# Substitutions in a nanobody against the ADP-ribose pyrophosphatase YjhB

The nanobody covered a patch of strands, neighboring loops and the end of a helix on YjhB, a NUDIX-family enzyme from Actinomycetes. This surface mixed hydrophobic side chains with threonines and charged residues. All structures and binding effects described here were computed rather than measured.

Target sequence: MSTRANPTVDVCVLLTREDGRVLLGQRTGTGFADGQFGIPGGHLEEGESVAQGAARELKEEVGVFIDPADLECAHVAHHRNDQGQTRIGFFFTTTRWQGTPTNMEPDLCSGLSWVNPADLSTNTIPYIATIIDRIRSGEVFSVHGWDGAH

Starting nanobody: QVQLVESVGGLVQPGDSLRLSCAASGPPSRFKGMAWFRQVPGKEREFVSHINLYGGTLYADSVEGRFTISRDSAKRTVYLQMNTLAPEDTAAYYCAAARSPAFLSSRESDFASWGQGTLVTVSS

Numbering runs sequentially along each chain, without an antibody numbering scheme. Each trial was compared with the baseline, the best design up to that point.

## Trial 1: L53I

The predicted binding outcome for L53I was a gain. In CDR2, leucine had rested against target Thr16 and Gly20, whereas isoleucine met Thr16 and Glu18. Branching closer to the backbone may have suited this spot, even though binder Gly56 lost its backbone hydrogen bond to target Arg136. Ile53 was carried forward.

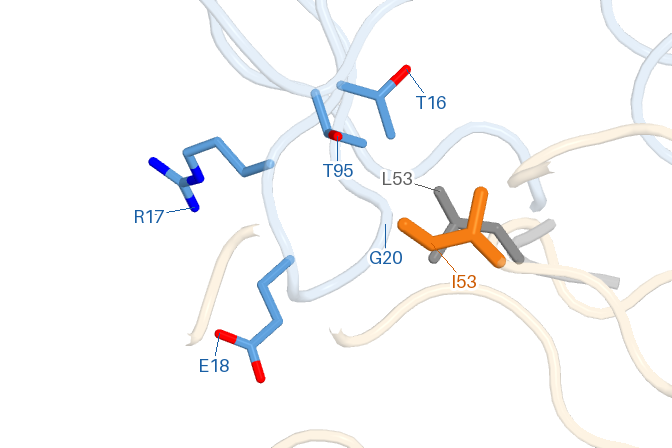
L53I near Thr16, Glu18 and Gly20, with the old side chain gray, the new one orange and target residues blue. Here and below, any dashes link polar atoms that lie close in one sampled model; the description keeps to bonds found in a majority of the models.

## Trial 2: Y54A

Introducing Y54A was predicted to lower binding sharply. This CDR2 tyrosine had lain against target Leu14, Thr16, Val22, Ile135 and Arg136, hydrogen-bonding to Thr16 and Thr93 and, through its backbone, to Arg136. The alanine variant could not be placed reliably, suggesting that the large ring anchored the nanobody.

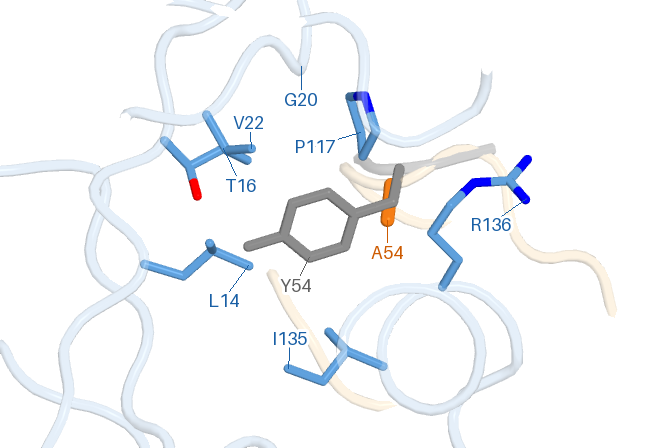
Y54A overlaid on the earlier pose, near target Leu14, Thr16, Val22 and Ile135.

## Trial 3: N52R

Modeling suggested that N52R greatly loosened binding. Asn52 in CDR2 had hydrogen-bonded to the backbone of target Arg136, and with arginine no dependable arrangement emerged. The longer side chain probably could not reproduce that close polar contact.

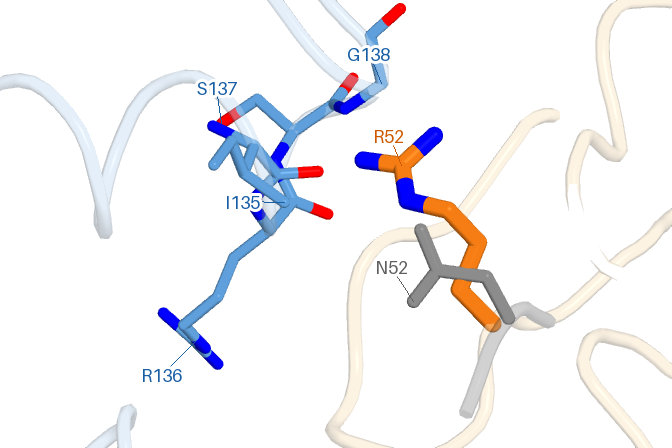
N52R overlaid on the earlier pose, near target Ile135, Arg136 and Ser137.

## Trial 4: P101I

P101I greatly improved predicted binding. This CDR3 proline had only grazed target Glu72, Thr93 and Thr95. Isoleucine settled against all of them and Thr94, and the backbones of binder Ile101 and Ala102 both gained hydrogen bonds to Glu72. Unlike proline, isoleucine has a backbone NH to donate, so the benefit plausibly combined hydrogen bonding with closer fit. Ile101 joined the baseline.

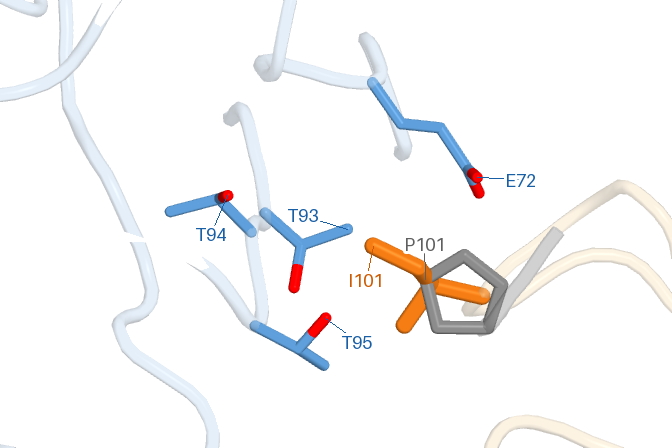
P101I beside target Glu72, Thr93, Thr94 and Thr95.

## Trial 5: A102H

A102H, when placed in the baseline, shifted predicted binding unfavorably. Histidine traded alanine's backbone hydrogen bond to target Glu72 for contact with Ala74 and a hydrogen bond to its backbone. Binder Phe103 also left target Glu72, Ala74 and Val140. The added bulk seemingly displaced CDR3, outweighing new contacts such as a salt bridge from binder Lys32 to Glu72.

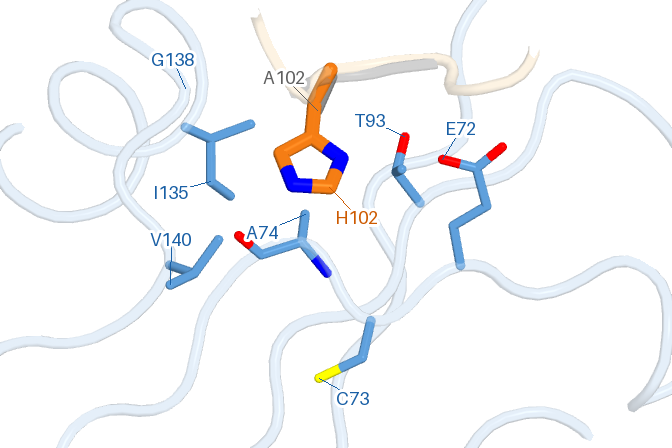
A102H near target Glu72, Ala74 and Val140.

## Trial 6: N52D, I53T and G56R

The variant combining N52D, I53T and G56R showed much weaker predicted binding. These CDR2 positions had supplied the hydrogen bond to target Arg136, contact with Thr16 and Glu18, and a light touch on Arg136, respectively. No trustworthy complex was obtained, and the loss could not be assigned to any one substitution.

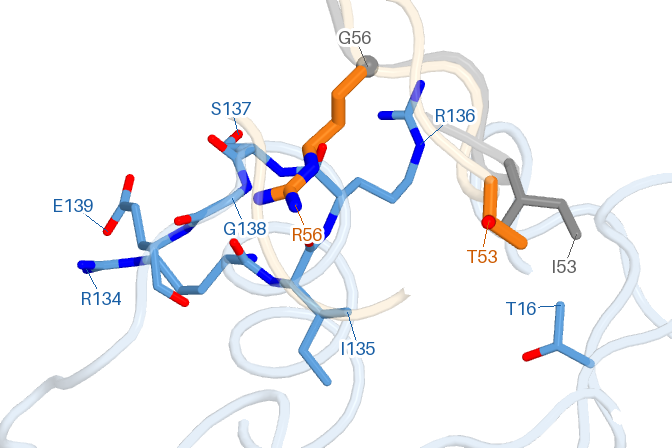
G56R and I53T overlaid on the earlier pose, near target Thr16 and Arg136.

## Trial 7: G56E

For G56E, the computed outcome was a large loss. Glycine had just brushed target Arg136. Although glutamate could in principle pair with that arginine, the variant's position remained uncertain. CDR2 may have needed glycine's small size or backbone flexibility here.

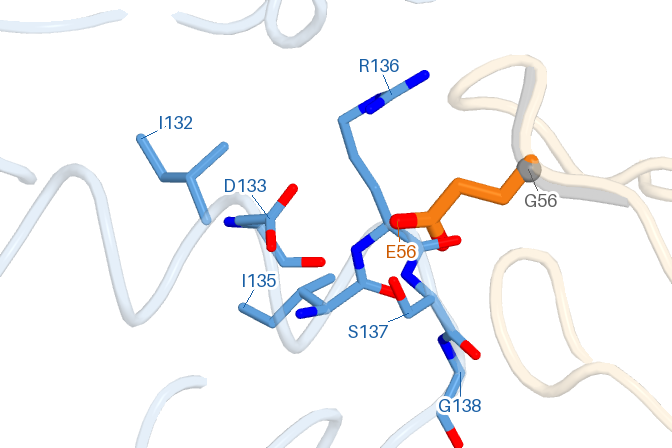
G56E overlaid on the earlier pose, near target Asp133, Ile135 and Arg136.

## Trial 8: R30S, L58K and A98S

Introducing R30S, L58K and A98S together raised predicted binding. Arg30 in CDR1 had touched target Thr95 and hydrogen-bonded to its backbone, but also lay against the like-charged Arg96. Ser30 made no lasting contact, while binder Ser29 took over the interactions with Thr95. Positions 58 (CDR2) and 98 (CDR3) had no stable target contact before or after. Relief of repulsion was a plausible explanation, but no substitution was tested alone. All three were kept.

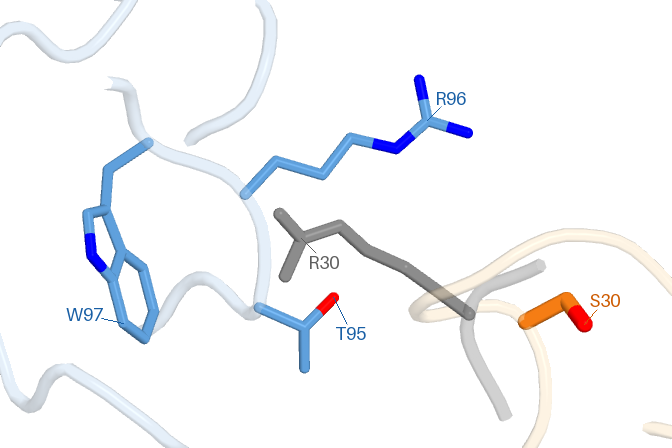
R30S near target Thr95, Arg96 and Trp97.

## Trial 9: G55S

The modeled complex suggested that G55S left binding essentially unchanged. Both glycine and serine only skimmed target Arg136, so this CDR2 position apparently had room for a small side chain without profiting from it. The baseline retained Gly55.

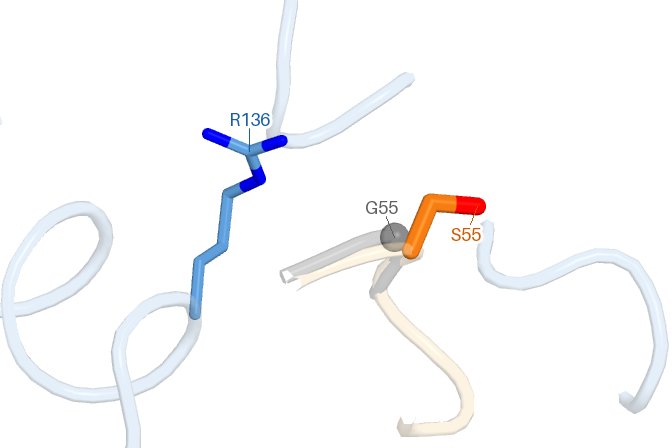
G55S beside target Arg136.

## Trial 10: F103T

F103T hardly moved predicted binding. The CDR3 phenylalanine had leaned on target Glu72, Ala74 and Val140, whereas threonine scarcely reached Glu72. The ring's contacts thus seemed dispensable, a reminder that touching the target does not always add stability. Phe103 stayed.

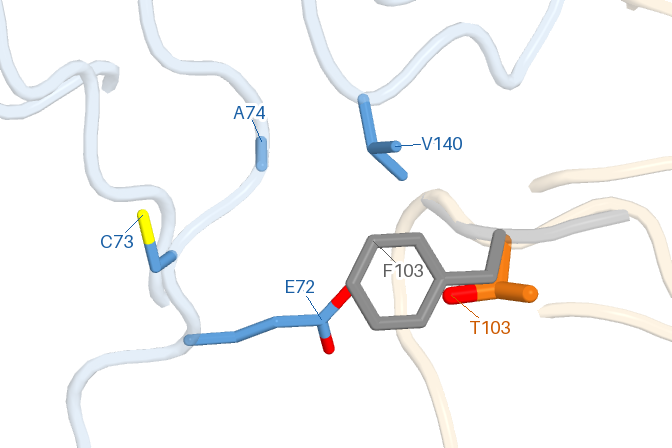
F103T near target Glu72, Ala74 and Val140.

## Trial 11: I53Y

Placed in the baseline, I53Y weakened predicted binding. Tyrosine kept isoleucine's contact with target Thr16, reached Thr95 and hydrogen-bonded to the backbone of Glu18. However, binder Ser29 shifted from Thr95 to target Arg96, and binder Phe31 no longer rested on Glu18. The ring may have crowded CDR1 out of position.

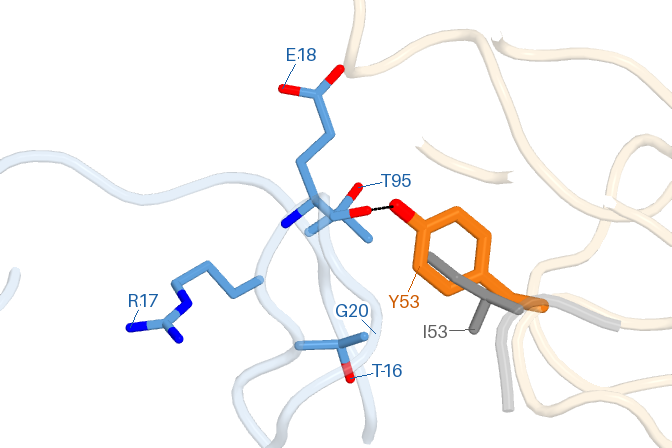
I53Y near target Thr16, Glu18 and Thr95.

## Trial 12: I101F

The I101F variant showed reduced binding in the prediction. Phenylalanine preserved the backbone hydrogen bond to target Glu72 and most of isoleucine's contacts, but missed Thr94. Elsewhere, binder Ile53 and Arg71 lost interactions with target Glu18, and binder Ser29 sat less closely against Thr95. A broad ring probably fitted less well, disturbing the wider interface.

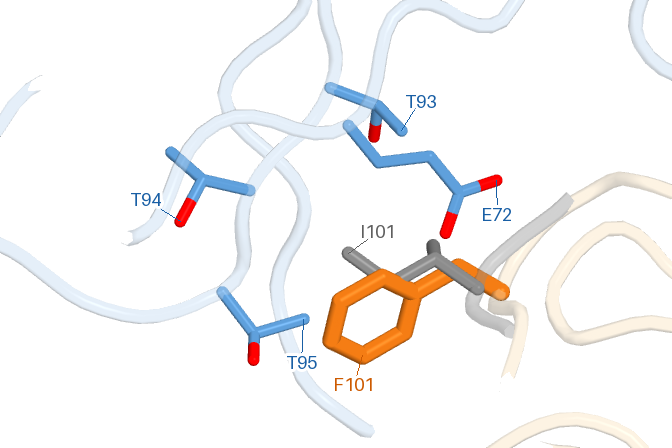
I101F beside target Glu72, Thr93, Thr94 and Thr95.

## Trial 13: I53L, I101P and A102L

The predicted outcome for I53L, I101P and A102L together was a large loss. Leu53 returned to target Thr16 and Gly20, Pro101 touched only Glu72, and Leu102 met Ala74 and Ile135. The CDR3 backbone hydrogen bonds to Glu72 vanished, as did binder Ser29's hold on target Thr95. Reversing two earlier gains likely contributed, leaving the effect of Leu102 itself unknown.

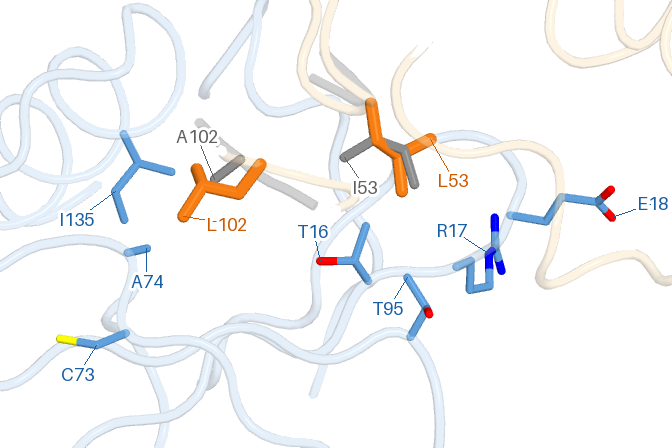
I53L and A102L near target Thr16, Glu18, Ala74 and Ile135.

## Trial 14: I101R

Introducing I101R was expected to lower binding substantially. Arginine kept the backbone hydrogen bond to target Glu72 and contact with Thr93 and Thr94, adding a salt bridge to Glu72 and a hydrogen bond to Thr95. Yet binder Ala102 and Phe103 lost their interactions with Glu72, and binder Ile53 left target Glu18. Charge pairing apparently could not replace isoleucine's compact fit.

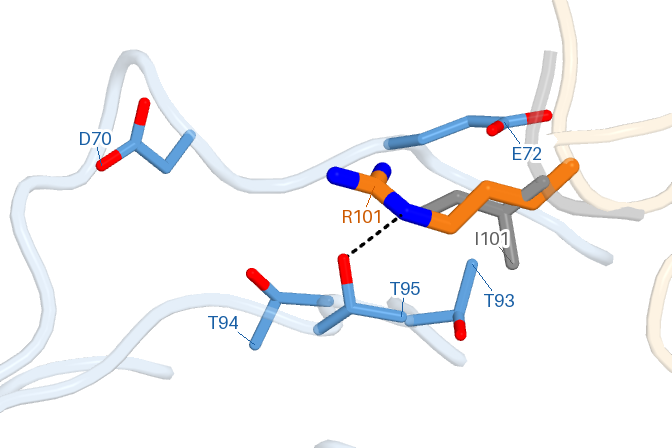
I101R near target Glu72, Thr93, Thr94 and Thr95.

## Trial 15: N52Y

Modeling indicated that N52Y loosened binding severely. Tyrosine replaced the asparagine that had hydrogen-bonded to the backbone of target Arg136, and no reliable docking resulted. As with arginine, the side chain was probably too large for this close approach.

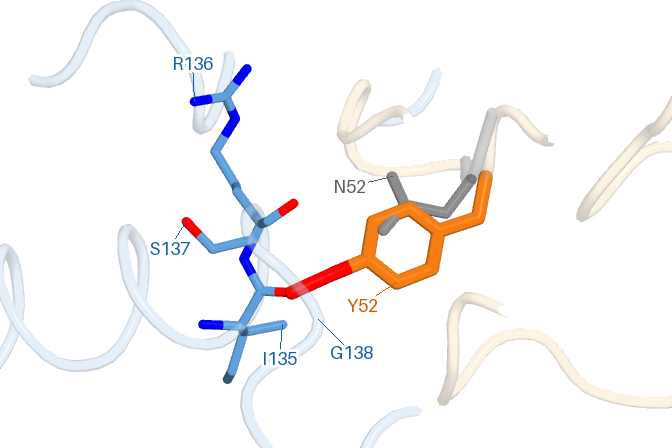
N52Y overlaid on the earlier pose, near target Ile135, Arg136 and Ser137.

## Trial 16: L104I

L104I made little difference to predicted binding. Leucine in CDR3 had touched target Ser137 and Gly138, while isoleucine reached only Gly138. This position seemed indifferent to where the side chain branched, and Leu104 remained.

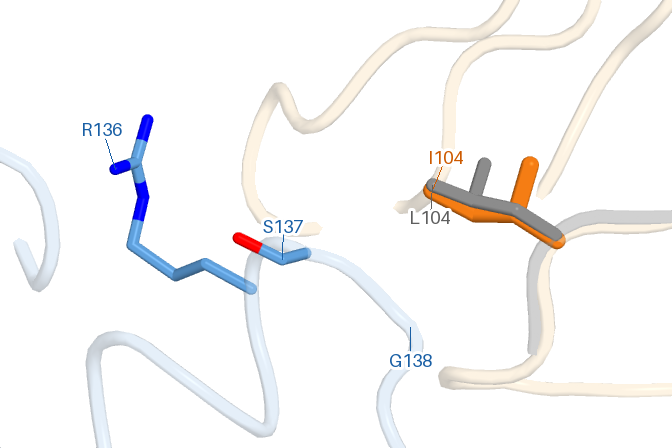
L104I near target Ser137 and Gly138.

## Trial 17: Y54Q

Y54Q shifted predicted binding strongly downward from the baseline. Glutamine still touched target Pro117 and Arg136 and kept the backbone hydrogen bond to Arg136. It lost tyrosine's contacts with Leu14, Thr16, Val22 and Ile135, along with the hydrogen bonds to Thr16 and Thr93. Like alanine, it presumably left the hydrophobic pocket underfilled.

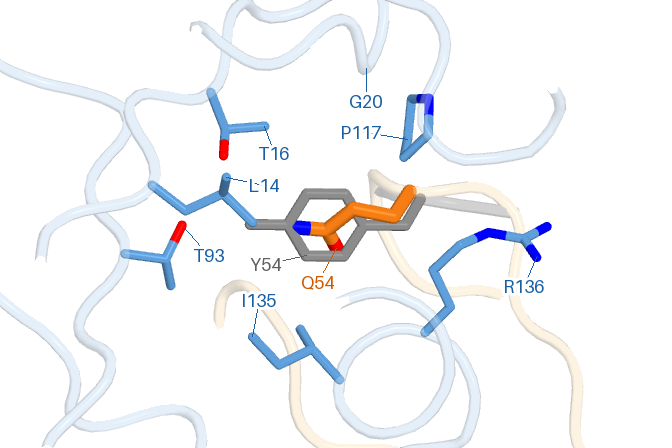
Y54Q near target Leu14, Thr16, Pro117, Ile135 and Arg136.

## The final design

The best design came from trial 8 and carried R30S, L53I, L58K, A98S and P101I. Its interface was modeled with confidence, and its predicted binding was far better than at the start.

Final nanobody: QVQLVESVGGLVQPGDSLRLSCAASGPPSSFKGMAWFRQVPGKEREFVSHINIYGGTKYADSVEGRFTISRDSAKRTVYLQMNTLAPEDTAAYYCAASRSIAFLSSRESDFASWGQGTLVTVSS

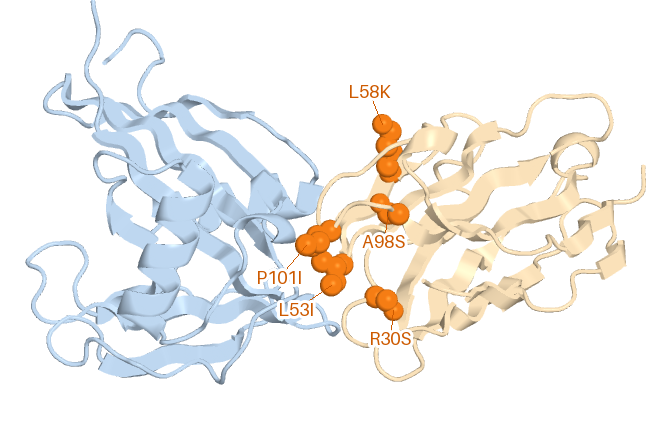
The whole final complex, with the target pale blue, the binder pale orange and side chains that differ from the start as orange spheres.

## What this target wants from a binder

The predictions favored a CDR2 built around Tyr54, whose ring filled the pocket lined by target Leu14, Val22, Pro117 and Ile135 and whose hydroxyl could hydrogen-bond to nearby threonines. Around it, they favored a short polar Asn52 against the backbone of target Arg136, a compact Ile53 beside target Thr16 and Glu18, and glycine at binder position 56.

In CDR3, they favored isoleucine at 101 against target Thr93 to Thr95, followed by a small alanine at 102, with both backbones hydrogen-bonding to target Glu72. Removing the binder's positive charge near target Arg96 may also have helped. Binder positions 55, 103 and 104 tolerated the substitutions tried.

The predictions argued against replacing Tyr54 with smaller residues, adding bulk at binder positions 52, 53 or 102, placing glutamate at 56, and using proline, phenylalanine or arginine at 101. A new hydrogen bond or salt bridge did not pay off in these models when neighboring contacts were lost.